# Fitting a minibinder to a cyclic nucleotide-binding domain

A binder for this site must cover exposed hydrophobic side chains on a set of strands while accommodating neighboring loops rich in glutamate and lysine. Nonpolar surfaces benefit from shedding water, but charges and backbone groups that lose water generally need new partners. The target is a cyclic nucleotide-binding domain-containing protein from Bacteroidota, and the binder is a helical miniprotein of 90 residues.

Target sequence: MFNLARGFRITDCSYTRLFSCRASDCSANRTILEQFRNHIHKFVNISDREFADIIGYFQVQTLKKKENILLEGQICKAQYFVLQGILRKFFINEKGGEQTTEFAIENWWMTETFSYLNQAPTEFYIQAVENTQVLILYRDAHDKMLEAHPAMEKYFRYIYQKAYAAAQMRIKFQYEHSREELYHFFRRSQPEFLQRVPQYLIASYLGFTPEYLSEIRRKSIS

Starting binder: SIEAEGAESLIKGSRKIYREVKEKLASGEASKQEKKDSLRKGIRRLELHFDYAENKLKVVKDPGVRALNKELRDLTKAIIKEFKEELRAL

Folding the sequences together gives this model.
Amino acid sequence: MFNLARGFRITDCSYTRLFSCRASDCSANRTILEQFRNHIHKFVNISDREFADIIGYFQVQTLKKKENILLEGQICKAQYFVLQGILRKFFINEKGGEQTTEFAIENWWMTETFSYLNQAPTEFYIQAVENTQVLILYRDAHDKMLEAHPAMEKYFRYIYQKAYAAAQMRIKFQYEHSREELYHFFRRSQPEFLQRVPQYLIASYLGFTPEYLSEIRRKSIS
Amino acid sequence: SIEAEGAESLIKGSRKIYREVKEKLASGEASKQEKKDSLRKGIRRLELHFDYAENKLKVVKDPGVRALNKELRDLTKAIIKEFKEELRAL
């Protein structure tokens, strides 16, 4: 039995409090909680009872395709864990174009870290690329959770270290390669991702116009 | 509330965008291309604010938060229309 709220005994469907559970919704919500529990267990060991307490610090939100959860000028007050779908982070360049800097798929975190840490207006947008479901961890809930559950400090340390390492590798590849070479490398290393994401967003991420990406794709095929 | 603050921030931001673009358009030093770029950037940013307000109005029930998002929607729509007219005139 899982305790989804602090101080409550878990003697029934523990998922109801998080998801406003109906009978059919309980099964789907249990699968999502098991997904998140299994993800955490890749990095740290926590008991089922401790997990039930931890999950009580989160909220669930569904986002429609193209819905923004953070817009430029707002203050980022949360971290977002992708349960299903894809988030992207982008800014509007001086010519009015969208420059995508980051994607997050299932089991990845996304936040705008500068705004989150400094509680200052963000320069970025965070948007659902497709219909997406996220766990939301508000800043104050995060701090309370870490006080009550110190094992989660180790979890987040691993998560932040992995994110930092990935960002460093992206910077390295940008110095070593032309944008066309980056596309071909990305195509070979992550073909499933490229099939999943709309091509104009791949172009936005690589710094191409959609027209230029189409040209490169035609050359690759022929 | 978080939702009220979110809408209020975007109303303030939308007015700031308007002032910045109008200042650029009035500049004797800005090139035609720089004025076009400022209008395009402003339009895109305001379209994103408009979309935010539209999505919030589909789900938010609190009358105060709804009123803020209606203000945001109407403000951004009006500015976008003006900026598109200015862009066509350039």

Every structure and binding outcome described here is predicted by computation, and none has been measured. Each variant makes one change to the parent, meaning the best binder so far, and that change is carried forward only if it improves on the parent.

## 1. R45->V

Might the R45->V variant be expected to bind the target more poorly? No; predicted binding is similar.

On binder helix 2, R45 forms a salt bridge with target E72 and rests against target I92. Valine keeps only the I92 contact, and the bridge from binder D37 to target K95 also disappears. Neither charge pair seems essential, perhaps because water competes well for exposed charges.

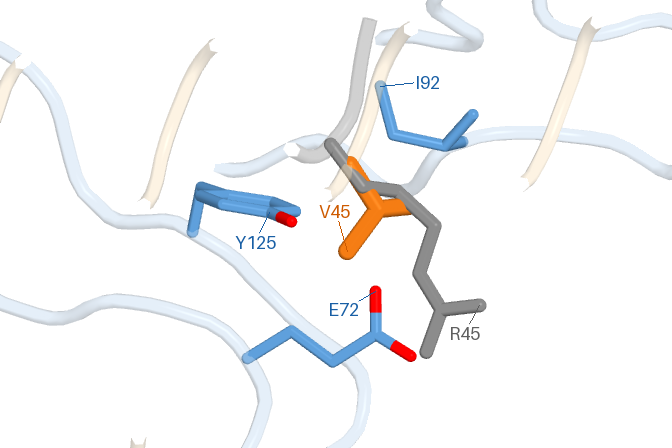
Binder change R45->V beside target E72, I92 and Y125, with the old side chain in gray, the new one in orange and target residues in blue. The close-ups each come from a single predicted structure, whose polar contacts are dashed; the discussion ignores those that don't recur across predictions.

## 2. D37->K

What happens to affinity for the target when D37->K is introduced into the binder? Predicted affinity falls.

D37, on binder helix 2, lies against target K95 and pairs with its charge. Lysine gives up both interactions and only grazes target E94. A likely cause of the decline is that a positive side chain now faces a positive neighbor.

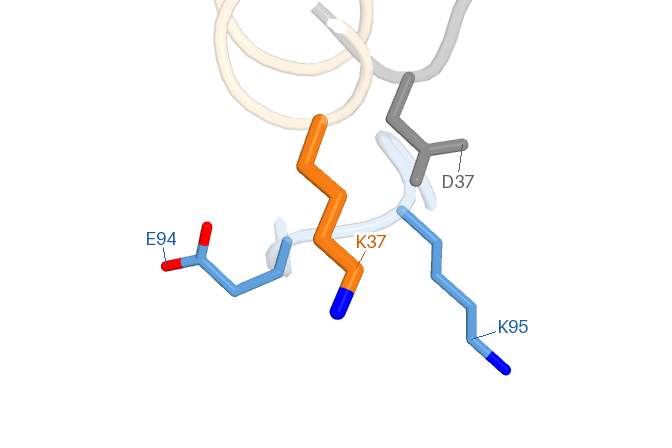
Binder change D37->K, with target E94 and K95.

## 3. D37->N

What's the predicted effect of D37->N on binding? Neutral.

Asparagine is about the size of aspartate but uncharged. It stays against target K95 without forming the salt bridge. This suggests that lysine's penalty comes from its positive charge or greater length, since losing the bridge alone costs little.

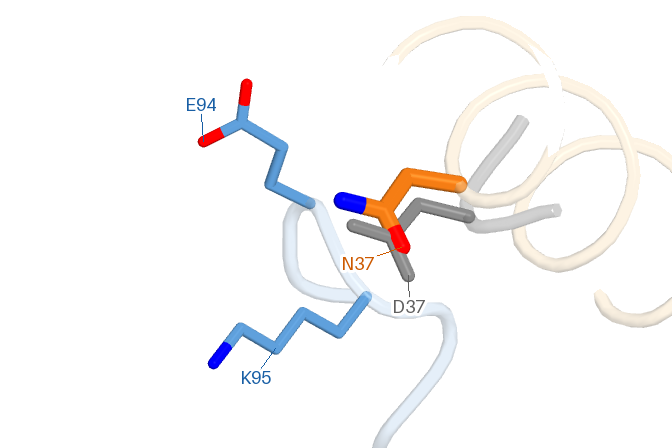
Binder change D37->N, with target E94 and K95.

## 4. D37->R

With D37->R, is binding to the target tightened or loosened? Loosened, according to the prediction.

Like lysine, arginine loses aspartate's packing and salt bridge with target K95 and makes only glancing contact with target E94. Two long, positive residues now fare worse where a short, neutral one is tolerated, which is consistent with repulsion from K95.

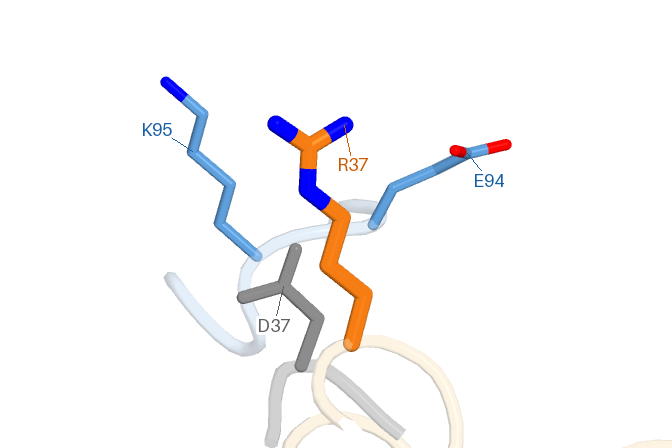
Binder change D37->R, with target E94 and K95.

## 5. L48->M

Is it true that L48->M would impair recognition of the target? Not true; modelled recognition stays steady.

From binder helix 2, L48 meets a hydrophobic patch of target strand residues F90, I92 and Y125. Methionine retains F90 and Y125 but loses I92, and the backbone hydrogen bond linking binder G6 to target Q74 goes too. A flexible nonpolar chain apparently covers enough of the patch to substitute.

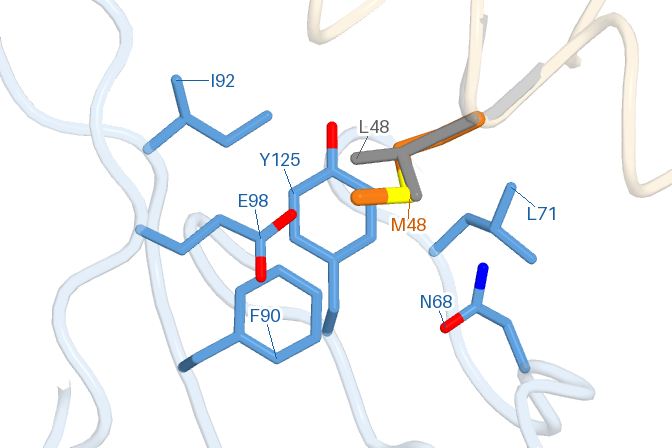
Binder change L48->M among target residues including F90, I92 and Y125.

## 6. L48->F

Should the L48->F variant bind the target more poorly? No; similar binding is expected.

Phenylalanine keeps leucine's partners and also reaches target N68. Elsewhere, binder H49 gains a hydrogen bond to the backbone of target E72, while binder D37 stops packing against target K95. The patch seems to have room for a ring, though the new contacts bring no net advantage.

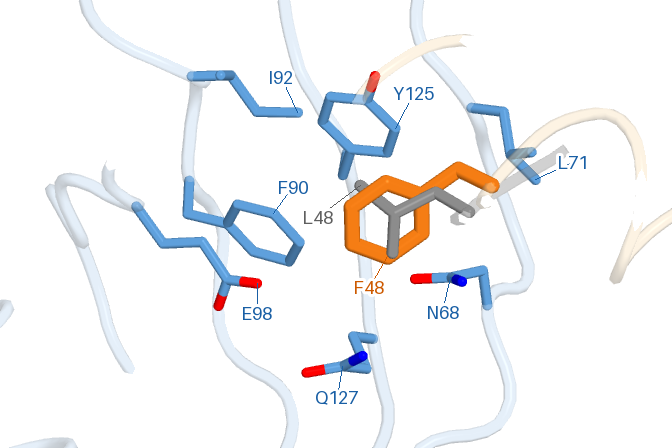
Binder change L48->F among target residues including N68, F90, I92 and Y125.

## 7. H49->L

How does affinity respond when H49->L is introduced? Computed affinity holds steady.

H49, on binder helix 2, only brushes target L71 and E72, and leucine just skims L71. The salt bridge from binder E5 to target K77 is lost, as is binder G6's backbone hydrogen bond to target Q74. The added hydrophobicity probably finds too little surface to bury.

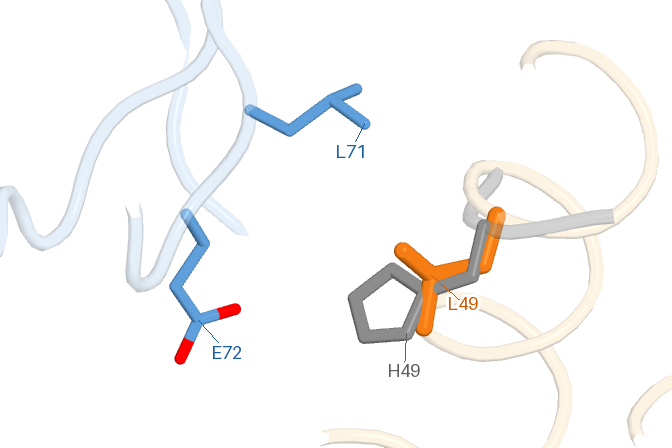
Binder change H49->L, with target L71 and E72.

## 8. I2->F

What effect is I2->F predicted to have on binding? Neutral.

Near the start of binder helix 1, I2 leans on target Y138. Phenylalanine preserves that contact and adds one with target K77. Extra packing may count for little at a helix end, where side chains often remain mobile and partly exposed.

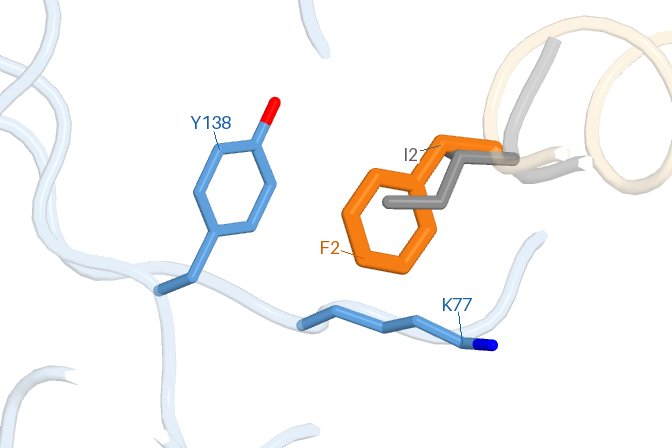
Binder change I2->F, with target K77 and Y138.

## 9. L10->W

Does L10->W tighten or loosen binding to the target? It loosens predicted binding greatly.

L10, on binder helix 1, nestles against target L71 and Q74. With tryptophan, the complex cannot be modelled reliably, so there are no new contacts to interpret. The large indole ring plausibly overfills a space that suits leucine.

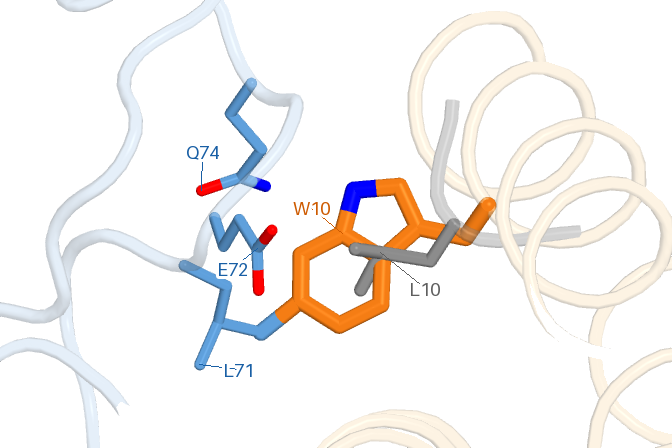
Binder change L10->W, with target L71, E72 and Q74.

## 10. G13->N

G13->N would impair recognition of the target: true? Not true; predicted recognition improves greatly.

G13, on binder helix 1, has no lasting contact with the target. Asparagine hydrogen-bonds to the backbone of target E72 and settles against target G73, although binder L48 loses touch with target F90. The amide probably helps by supplying a partner for the loop's backbone, which glycine has no side chain to reach. This variant becomes the parent.

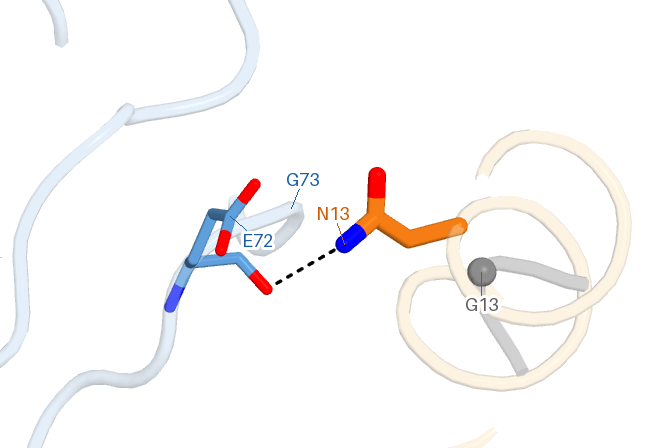
Binder change G13->N, with target E72 and G73.

## 11. Y52->A

Might Y52->A be expected to weaken binding? No; the prediction is much the same as for the new parent.

Y52, on binder helix 2, touches target L71, and alanine still does so with only a methyl group. The aromatic ring therefore seems to offer little net benefit.

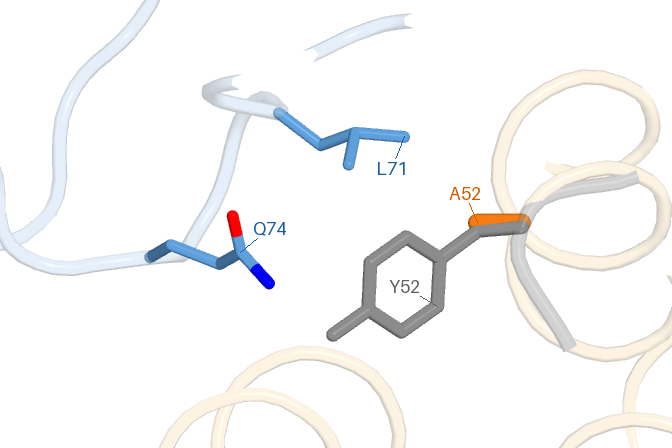
Binder change Y52->A, with target L71 and Q74.

## 12. K41->S

What happens to affinity when the binder carries K41->S? Predicted affinity stays level.

In the parent, K41 on helix 2 stretches along target I92, N93 and E94, forming a salt bridge with E94. Serine still touches E94 and makes a hydrogen bond to the backbone of N93. That short polar link may offset the lost bridge and packing.

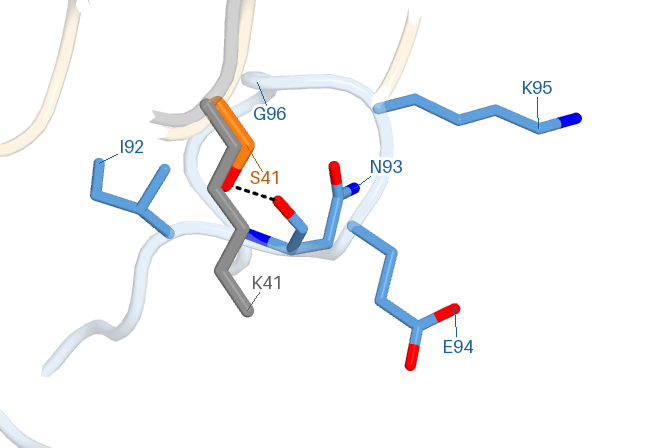
Binder change K41->S, with target residues I92 through G96.

## 13. Y52->D

What's the expected effect of Y52->D on binding? Positive.

Aspartate sits against target L71 as tyrosine does, so the contacts do not explain the gain. Since alanine makes no clear difference, the benefit probably involves the carboxylate and goes beyond removing the ring. The parent now carries G13->N + Y52->D.

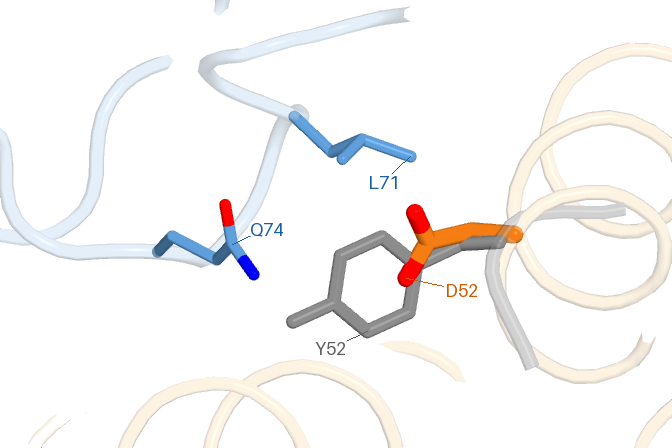
Binder change Y52->D, with target L71 and Q74.

## 14. S9->V

With S9->V, is binding tightened or loosened? Loosened, as modelled.

Both serine and valine meet target Q74 from binder helix 1, but nearby contacts suffer. Binder I2 leaves target Y138, binder G6 loses its backbone hydrogen bond to Q74, and binder N13 no longer rests on target G73. Binder L48 regains target F90, without rescuing the variant. Valine's branched side chain may nudge helix 1 away from the target.

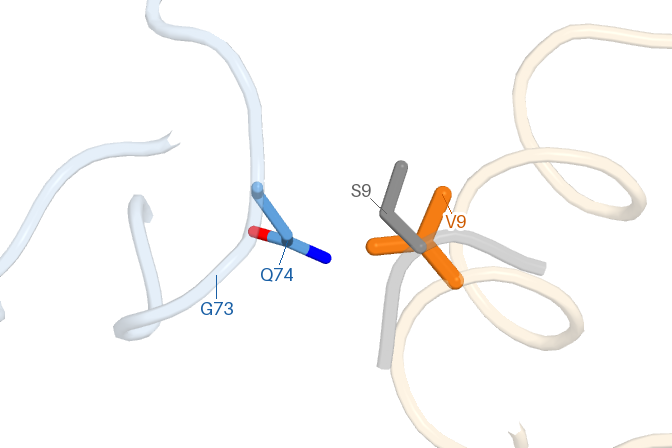
Binder change S9->V, with target G73 and Q74.

## 15. L10->F

Is it true that L10->F would impair recognition? True; a large loss is predicted.

Phenylalanine keeps leucine's contacts with target L71 and Q74, and binder L48 recovers target F90. However, Q74 loses its hydrogen bond with binder G6 and its packing with binder S9, while binder I2 parts from target Y138. Together with the tryptophan result, this suggests that an aromatic ring here props helix 1 out of position.

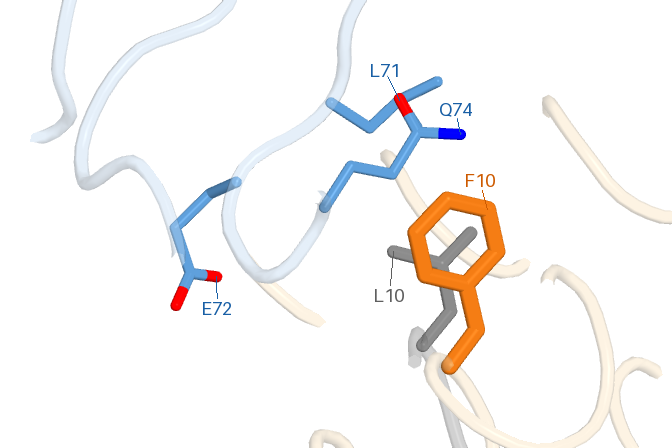
Binder change L10->F, with target L71, E72 and Q74.

## 16. H49->A

Might the H49->A variant bind the target more poorly? No; it is expected to bind better.

In this parent, H49 hydrogen-bonds to the backbone of target E72. Alanine gives up that bond and scarcely reaches target L71, so direct contacts do not account for the improvement. A small residue may ease crowding where binder N13 also engages E72. That would fit the lack of gain from the larger leucine, although leucine is tested in a different parent. The parent becomes G13->N + H49->A + Y52->D.

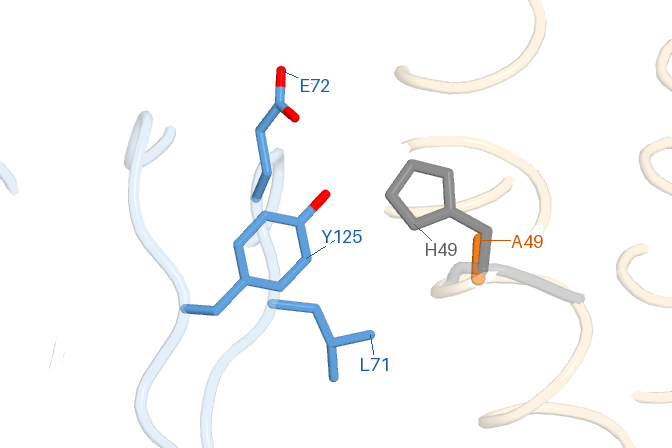
Binder change H49->A, with target L71, E72 and Y125.

## 17. R44->V

What becomes of affinity when R44->V is introduced? Computed affinity holds steady.

R44, on binder helix 2, lies across target I92 and forms a salt bridge with target E98. Valine keeps I92, loses the bridge and picks up target G96. Compact nonpolar packing seems to serve about as well as the charge pair, and the parent keeps its arginine.

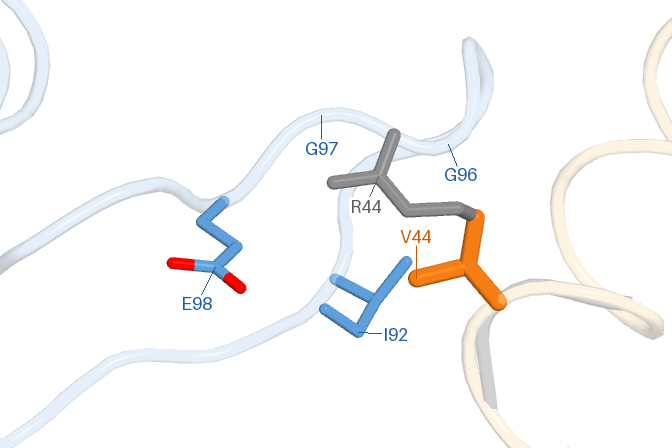
Binder change R44->V, with target I92, G96, G97 and E98.

## The overall best design

The best binder carries G13->N + H49->A + Y52->D. It is predicted to bind far better than the starting design, with a confidently modelled interface.

Final binder: SIEAEGAESLIKNSRKIYREVKEKLASGEASKQEKKDSLRKGIRRLELAFDDAENKLKVVKDPGVRALNKELRDLTKAIIKEFKEELRAL

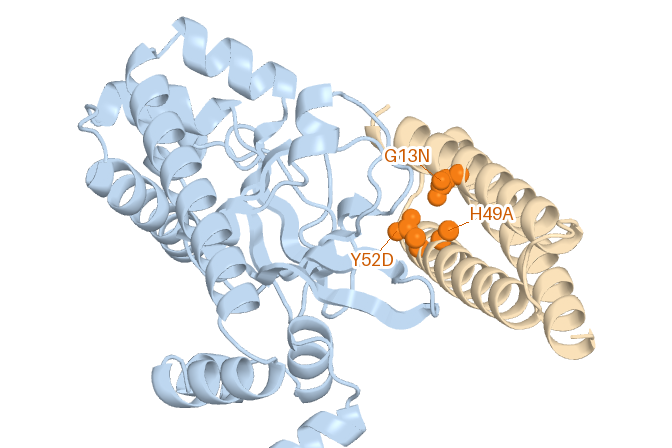
The whole final complex, with the target in pale blue, the binder in pale orange and side chains that differ from the start as orange spheres.

## What this target wants from a binder

Above all, the predictions favor a close fit between binder helix 1 and the target stretch from L71 to Q74. That means a small serine at binder position 9, leucine at 10, and asparagine at 13 to hydrogen-bond with the loop backbone.

On binder helix 2, they favor alanine at 49 and aspartate at 52, for reasons the contacts leave open. Position 48 faces the target's hydrophobic strand patch and accepts leucine, methionine or phenylalanine. The salt bridges from binder positions 37, 41, 44 and 45 each appear replaceable in separate variants, though removing them all together is untested.

The predictions argue against positive residues at binder position 37, branched valine at 9 and, most strongly, bulky aromatic rings at 10.